# Substitutions in an antibody Fv against a deazaflavin-dependent oxidoreductase

The target was a nitroreductase family deazaflavin-dependent oxidoreductase from Anaerolineae.

Target sequence: MEDRSEIPFLYLTTTGWKSGQPHQIEIWFTALEDCFYIIAERGEKTHWVQNVRRQPAITFRVGEQMFKGTARMVEAEQEPQLHRQIQALSEAKYGWGDGLVVELKPKQKV

Starting Fv, heavy and light variable domains: VH: QVQLVQSGAEVKKPGSSVKVSCKASGGSYSKYTISWVRQAPGQGLEWMGGIIMTGGTTNYAQKFQGRVTITADESTSTAYMELSSLRSEDTAVYYCARKGPEDDDDDDDDDTPSVIWGQGTTVTVSS VL: QSALTQPASVSASPGQSITISCTGTSSDVRIYNYLSWYQQHPGKAPKLLIFDASRRPSGVSHRFSGSKSGNTASLTISGLQAEDEADYYCSSYLSVAYLVFGTGTKVTVL

Computed backbone of the complex, before any changes:
């Protein structure tokens, strides 16, 4: 598996919940096992979070690799070990890990 | 809207040091990086180093390793760049630039990363 | 010195199109996944024109376009105008908070 600690950004494409159009963001991320994790500093007020809740099927790019996959929320009360692990990874990589944790699970390389 | 305001112009003698400040104002986000980039007269942009504001982790271009120190004060949203052992070839405009991850403010708007440059600080090194 | 090489100068008449190349000196093509283009007029800070190789920020004329093929990125300016006379730089991340700038290209409008 490629060393992902050097890659600074993930590019997430969501479907705009108002417009229906693709909306791509550049965001800090971490990787754990086969999944990628992003954190919304503004939580539920974040537009891409709202997009993901309406349409969890997403496309994302890490380095040169495109993925189709699904997004889900990681709740601290339901998955305390994973949530803590993601915070720690983000704090190690960027010095920050506070916010709403979202898992991006790849299903298909594109 | 976030602005980066840099400290004023400096005139320095060879062998001395200069410390330039870069204060971010107007933003509410905590996760961004500050890069320091200089430009000597008639020359291109030269990256000197950068800092992750939330954790203070620094990276330096090899050319400046040992002469440059980049620091940050998270509580005032201010980054500093200090260059020591100045020489005449260090005469340049010094820029700070802030880059944050994308802030998702609009459903149908562009996805431009937040990239903001300071106004530049002229440092003149002469005897 | 710089891992990104650009031609020193390019010139053309108003209304013509020009292309500025940005070529990596490394075979590691990951450097181009985060490539940006900046425009700089004399005495001013650089302005973002293109991000992620081909994406155009809001408010930037669609006369500017970017592309990438292999280890070369390109900025194209169509319908050249007098105000396009400026210096142009590509830039990329090698890692978090580590940037590289291209050598720069002076565009002259004849």
């Amino acid at each position: 598996m490629e060393d992902r600690s050097e890659i600074p950004f993930l590019y997430l494409t969501t479907t705009g919940w108002k417009s229906g159009q693709p909306h791509q963001i550049e965001i800090w991320f971490t990787a754990l096992e086969d999944c990628f994790y992003i954190i919304a500093e503004r939580g539920e007020k974040t537009h891409w979070v709202q997009n993901v809740r309406r349409q969890p099927a997403i496309t994302f790019r890490v380095g040169e690799q495109m993925f189709k996959g699904t997004a889900r929320m990681v709740e601290a009360e339901q998955e305390p070990q994973l949530h803590r692990q993601i915070q720690a990874l983000s704090e190690a990589k960027y010095g920050w890990g506070d916010g709403l944790v979202v898992e991006l699970k790849p299903k298909q390389k594109v | 809207q976030v602005q980066l305001v840099q400290s004023g112009a400096e005139v320095k003698k060879p062998g001395s040091s200069v410390k330039v400040s870069c204060k971010a104002s107007g933003g509410s986000y905590s996760k961004y990086t500050i890069s320091w980039v200089r430009q000597a007269p008639g020359q291109g942009l030269e990256w000197m180093g950068g800092i992750i504001m939330t954790g203070g982790t620094t990276n330096y271009a090899q050319k400046f390793q040992g002469r440059v120190t980049i620091t940050a004060d998270e509580s005032t949203s201010t980054a500093y760049m200090e260059l020591s052992s100045l020489r005449s070839e260090d005469t340049a405009v010094y820029y700070c630039a802030r880059k944050g991850p994308e802030d998702d403010d609009d459903d149908d708007d562009d996805d431009t990363p937040s990239v903001i440059w300071g106004q530049g600080t002229t440092v003149t090194v002469s005897s | 010195q710089s891992a990104l090489t650009q031609p020193a100068s390019v010139s053309a008449s108003p209304g013509q199109s020009i292309t500025i190349s940005c070529t990596g000196t490394s075979s590691d093509v990951r450097i181009y996944n985060y490539l940006s283009w900046y425009q700089q007029h004399p005495g001013k800070a650089p302005k973002l024109l293109i991000f992620d190789a081909s994406r155009r920020p809001s408010g930037v004329s669609h006369r500017f376009s970017g592309s990438k093929s292999g280890n070369t990125a390109s900025l194209t300016i169509s319908g050249l105008q007098a105000e396009d006379e400026a210096d142009y730089y590509c830039s990329s991340y090698l890692s978090v908070a580590y940037l590289v700038f291209g050598t720069g290209t002076k565009v002259t409008v004849l």

The site centered on the target strand carrying Gln24 to Ile27. Around it lay the target's aromatic Phe9, Tyr11, Trp28, Tyr94 and Trp96, its charged Glu41, Arg42 and Arg61, and a helix bearing His47 and Trp48.

All structures were model-generated, and binding effects were predicted from them rather than measured. Numbering is sequential along each chain, and binder residues are marked heavy or light. Each variant was built on the template, the best design up to that point.

## 1. Heavy G55S and light R55N

The predicted binding verdict on heavy G55S with light R55N was an improvement. Heavy Ser55, in CDR-H2, only grazed target Tyr94 and Gly95, as glycine had. Light Asn55, in CDR-L2, kept arginine's hydrogen bond to target Gln24 without its packing. Elsewhere, light Val96 gained target Trp28 while other contacts lapsed, leaving no clear explanation. Both substitutions entered the template.

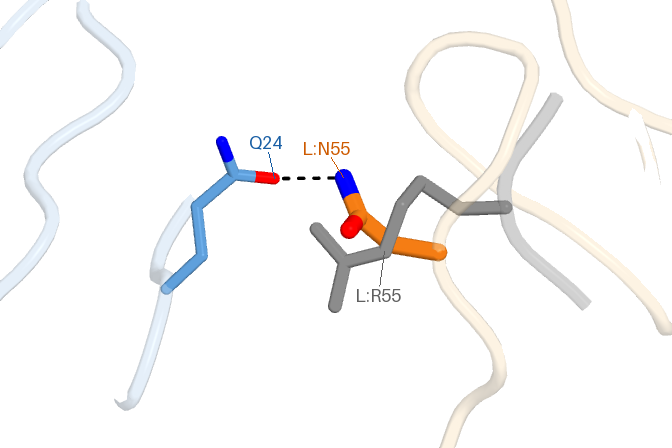
Light R55N beside target Gln24, with the old side chain gray, the new one orange and target residues blue. Each close-up shows one of several predicted models, with close polar atoms joined by dashes; some don't hold up in repeat predictions, and the text doesn't count them.

## 2. Heavy S55Q and D106N

Heavy S55Q with D106N was a computed loss for binding. Heavy Gln55 rested against target Tyr94 and Gly95, and heavy Asn106 in CDR-H3 traded a glancing contact with target Arg42 for packing and a hydrogen bond at His47. However, heavy Asp103 came close to the like-charged target Glu26, and heavy Lys31 lost a hydrogen bond to the target backbone. These costs may have outweighed the gains. The template stayed.

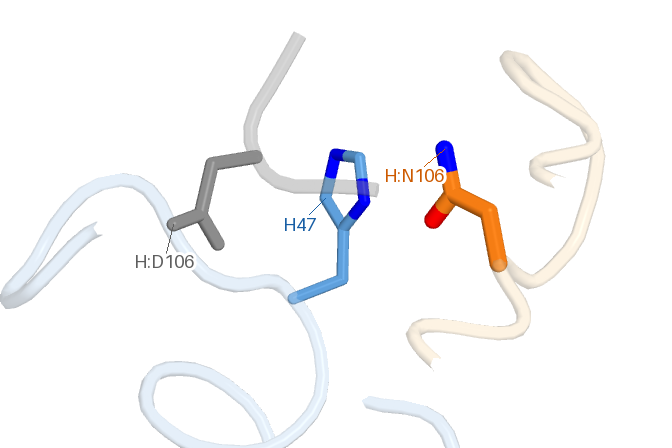
Heavy D106N near target His47, with the old binder laid onto the new pose.

## 3. Heavy S30Y and light D52Y

With heavy S30Y and light D52Y, the binder was predicted to grip the target far worse. Heavy Ser30 in CDR-H1 had hydrogen-bonded to target Glu41, while light Asp52 in CDR-L2 had lain against target Tyr11 and formed a salt bridge with Arg61. Tyrosine is bulky and cannot replace that charge, but the variant could not be placed reliably, so the cause remained uncertain. Neither substitution was kept.

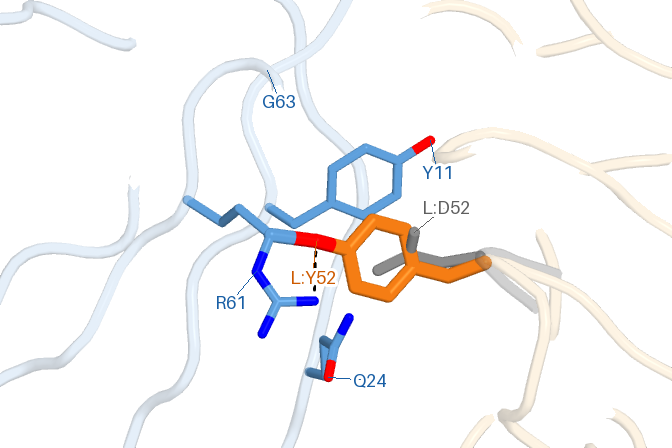
Light D52Y with target Tyr11, Gln24, Arg61 and Gly63.

## 4. Heavy S28L

The model suggested that heavy S28L had little effect on recognition. This CDR-H1 position exchanged a hydrogen bond to target Arg42 for packing against it. Arginine offers both a polar tip and an aliphatic stem, so the trade may have been even. The template was unchanged.

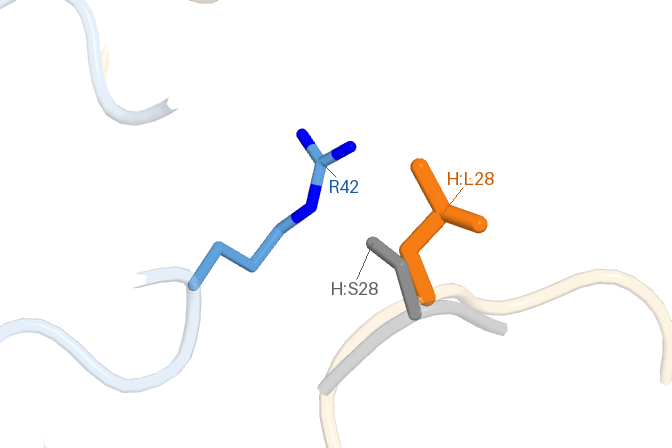
Heavy S28L beside target Arg42.

## 5. Heavy D103I

The expected effect of heavy D103I on affinity was strongly beneficial. In CDR-H3, aspartate had lain against target Ile25 and Trp48. The pose shifted, and isoleucine packed against target Glu26 and formed a backbone-to-backbone hydrogen bond with it. Heavy Pro101 gained a similar bond to target Trp28, although CDR-H1 gave up contacts with target Glu41 and Arg42. Removing a negative charge near the glutamate plausibly let the loop settle along the strand. This variant became the template.

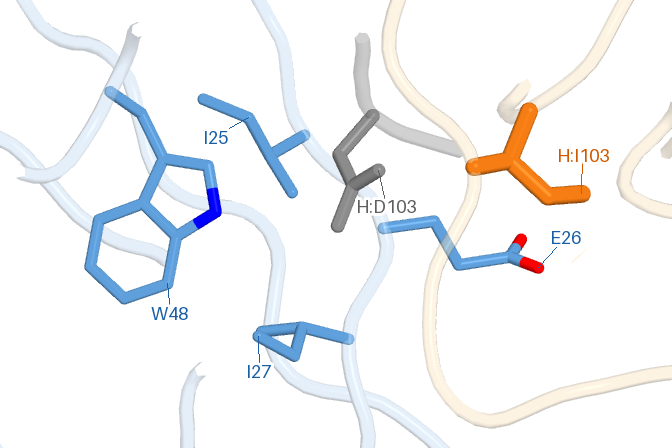
Heavy D103I with target Ile25, Glu26, Ile27 and Trp48.

## 6. Heavy I52T and K99Y

The verdict on heavy I52T with K99Y was that modelled binding worsened. Heavy Thr52 in CDR-H2 settled against target Gly95, which isoleucine had only brushed. In CDR-H3, heavy Tyr99 merely skimmed target Trp28, giving up lysine's salt bridge to Glu26 and packing against Phe9. That loss seemed the likelier cause, though it was not isolated. Both substitutions were dropped.

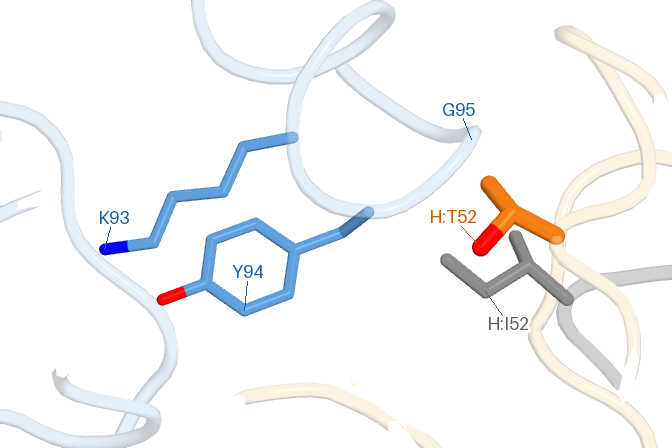
Heavy I52T near target Lys93, Tyr94 and Gly95.

## 7. Heavy P101L and light F51I

Heavy P101L with light F51I was a predicted loss for binding. Heavy Leu101 preserved proline's contacts with target Trp28 and Trp96 and also reached Glu41. In the framework, light Phe51 had covered target Gln24 and Glu26, whereas isoleucine made no lasting contact. Losing either the aromatic ring or proline's rigidity could have mattered. The template stood.

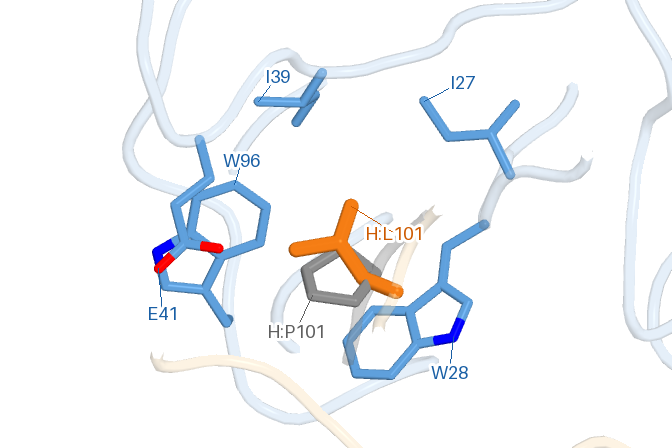
Heavy P101L among target Ile27, Trp28, Ile39, Glu41 and Trp96.

## 8. Heavy I103Y

With heavy I103Y, the modelled binder gripped the target far worse. Tyrosine retained the backbone bond to target Glu26 but lost the packing there, and heavy Asp105 lost its hold on target His23. An uncharged side chain was apparently not enough, and isoleucine's compact, branched shape probably fitted better. Isoleucine was retained.

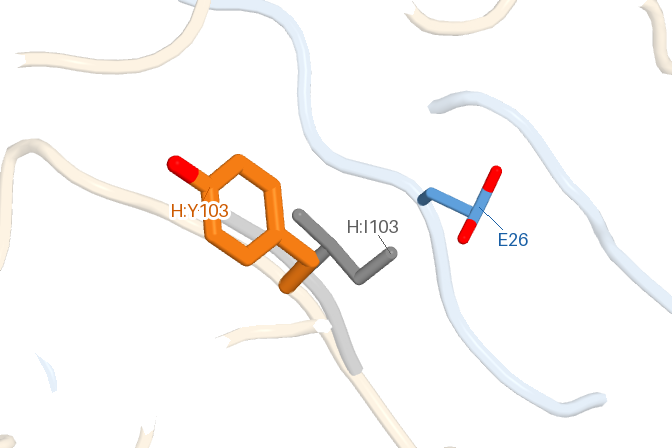
Heavy I103Y beside target Glu26.

## 9. Light Y34N and S95F

The model suggested that light Y34N with S95F left recognition about the same. In CDR-L1, the smaller light Asn34 kept target Phe9 and Tyr11 but released Ile7 and Pro8. In CDR-L3, light Phe95 reached target Arg4, where serine had only grazed Glu6 and Pro8. Loss and gain may have cancelled, and neither substitution was carried forward.

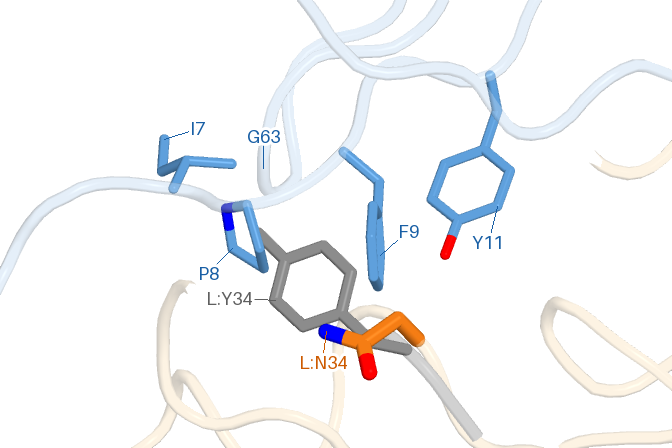
Light Y34N with target Ile7, Pro8, Phe9, Tyr11 and Gly63.

## 10. Heavy P101A and D107E

No appreciable effect on affinity was expected from heavy P101A with D107E. Heavy Ala101 kept the backbone bond and packing at target Trp28 but lost Trp96. Heavy Glu107 made no stable contact, where aspartate had brushed target His47. Proline's ring therefore seemed dispensable in this pairing. The template stayed.

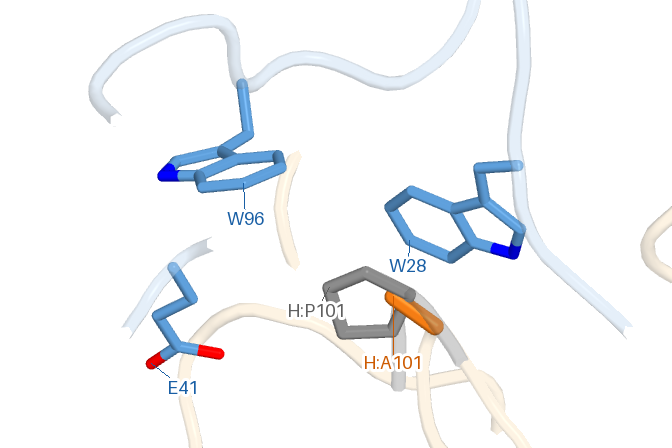
Heavy P101A near target Trp28, Glu41 and Trp96.

## 11. Light Y93G

For light Y93G, the computed verdict was weaker binding. Removing this CDR-L3 ring ended its packing against target Phe9 and left only a faint contact with Pro8. Light Tyr34 also lost target Ile7 and Phe9, suggesting that the two tyrosines supported one hydrophobic patch. The substitution was discarded.

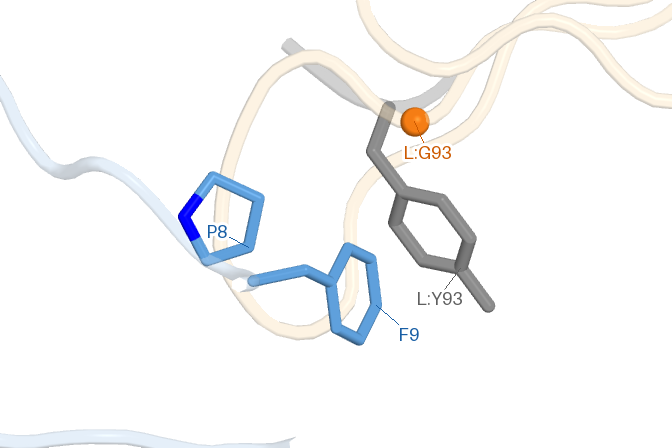
Light Y93G beside target Pro8 and Phe9.

## 12. Heavy T54S and D105I

Heavy T54S with D105I was a loss for predicted binding. Heavy Ser54 in CDR-H2 reproduced threonine's packing and hydrogen bond at target Gly95. Heavy Asp105 had packed against and hydrogen-bonded to target His23 and Gln24, which isoleucine scarcely reached. The contacts pointed to this uncompensated loss in CDR-H3, without proving it responsible. The template was unchanged.

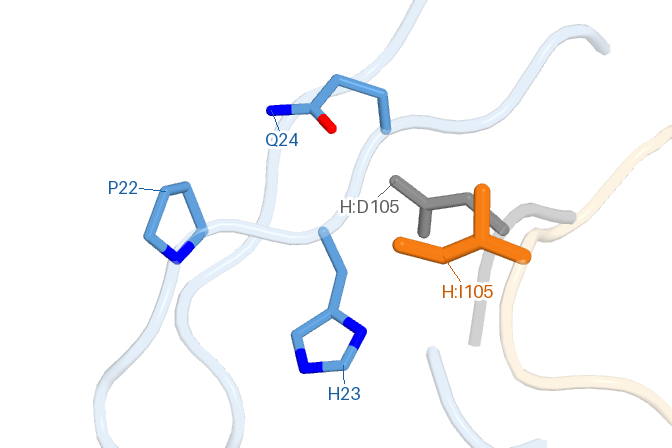
Heavy D105I with target Pro22, His23 and Gln24.

## 13. Heavy I52M and T54S

With heavy I52M and T54S, the binder was predicted to grip about as well as before. Heavy Met52 turned a marginal contact with target Tyr94 into packing, and heavy Ser54 again held target Gly95. Serine's apparent tolerance added to the suspicion that D105I had caused the previous loss. Neither substitution was adopted.

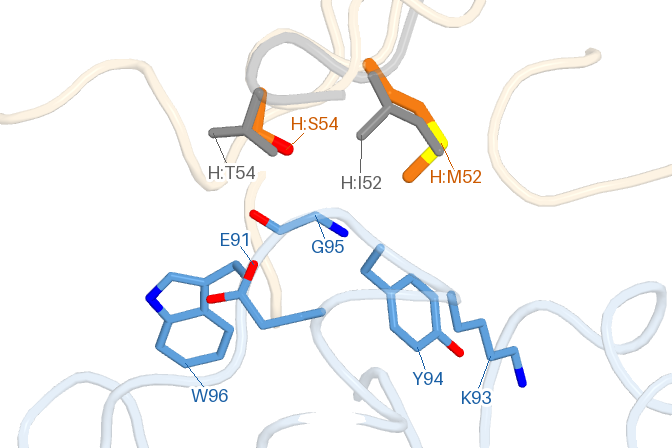
Heavy T54S and I52M near target Glu91, Lys93, Tyr94, Gly95 and Trp96.

## 14. Heavy D105P and D106Y

The model suggested that heavy D105P with D106Y enhanced recognition. Heavy Pro105 surrendered aspartate's hydrogen bonds and only skimmed target Gln24. Heavy Tyr106 kept the packing against target His23 and, though no longer packed against His47, bonded to it through its own backbone. Heavy Asp107 gained a salt bridge to target Arg42 and a hydrogen bond to the His47 backbone.

Isoleucine at heavy 105 had also lost those bonds, but without these gains. Proline's constraint, tyrosine's bulk or the reduced negative charge may have rearranged the loop favorably. The pair entered the template together.

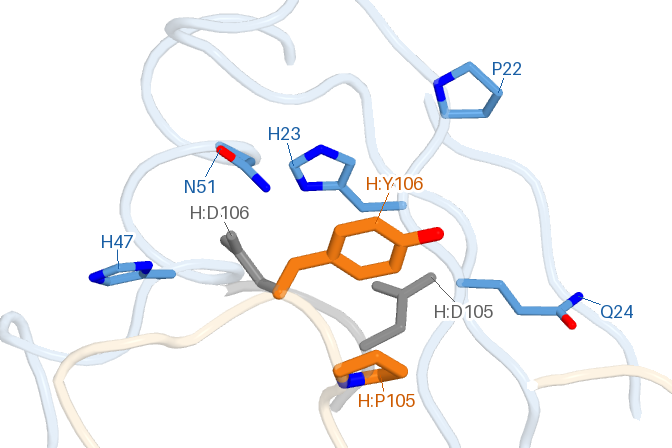
Heavy D106Y and D105P with target Pro22, His23, Gln24, His47 and Asn51.

## 15. Light Y32F

Essentially no effect on affinity was expected from light Y32F. Neither ring at this CDR-L1 position engaged the target consistently, so the hydroxyl probably mattered little. Nearby, light Arg30 exchanged a salt bridge with target Glu6 for packing against Glu64. The template was kept.

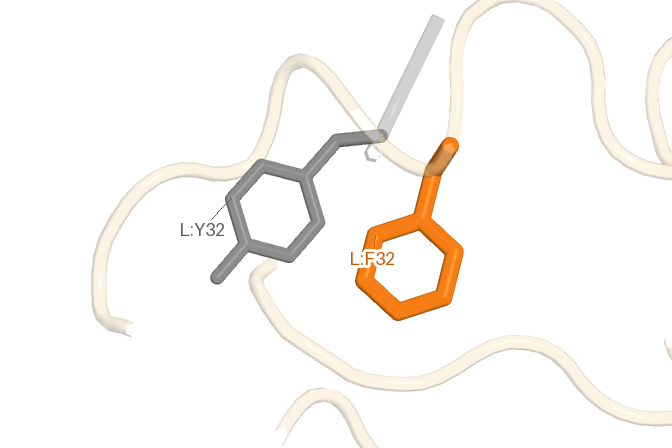
Light Y32F, with no target residue close enough to be drawn.

## The final design and what the target wants

Variant 14 was the best overall, with far better predicted binding than the start. It carried heavy G55S, D103I, D105P and D106Y, and light R55N.

Final sequence: VH: QVQLVQSGAEVKKPGSSVKVSCKASGGSYSKYTISWVRQAPGQGLEWMGGIIMTSGTTNYAQKFQGRVTITADESTSTAYMELSSLRSEDTAVYYCARKGPEIDPYDDDDDTPSVIWGQGTTVTVSS VL: QSALTQPASVSASPGQSITISCTGTSSDVRIYNYLSWYQQHPGKAPKLLIFDASNRPSGVSHRFSGSKSGNTASLTISGLQAEDEADYYCSSYLSVAYLVFGTGTKVTVL

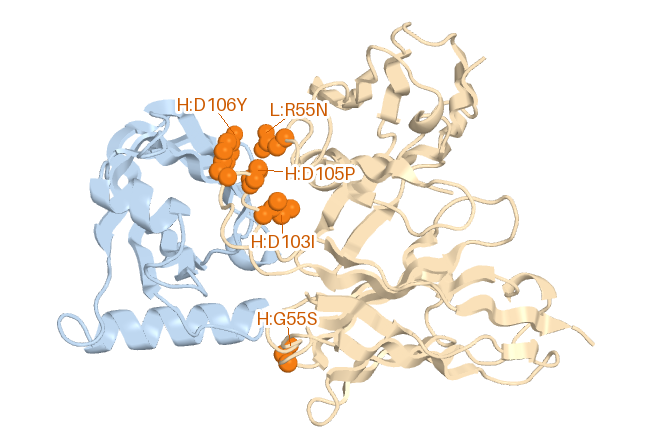
The final complex, with the target pale blue, the binder pale orange and side chains that differ from the start as orange spheres.

The predictions favored a CDR-H3 lying along the target strand, with backbone bonds from heavy 101 and 103 to target Trp28 and Glu26. The clearest preference was for a compact hydrophobic side chain at heavy 103, where isoleucine far surpassed both aspartate and tyrosine. Heavy Pro105 and Tyr106 were favored as a pair, with heavy Asp107 reaching target Arg42.

Around that core, the predictions favored an aromatic ring at light 93 against target Phe9. Evidence from paired substitutions, and so less certain, supported a positive heavy Lys99 opposite target Glu26, a negative light Asp52 opposite target Arg61, and an aromatic light Phe51. Heavy 28 and light 32 tolerated the changes tried.

The changes to avoid, by these predictions, were an acid or a large ring at heavy 103, stripping the side chain from light 93, and probably trading the salt bridges of heavy Lys99 or light Asp52 for aromatic bulk.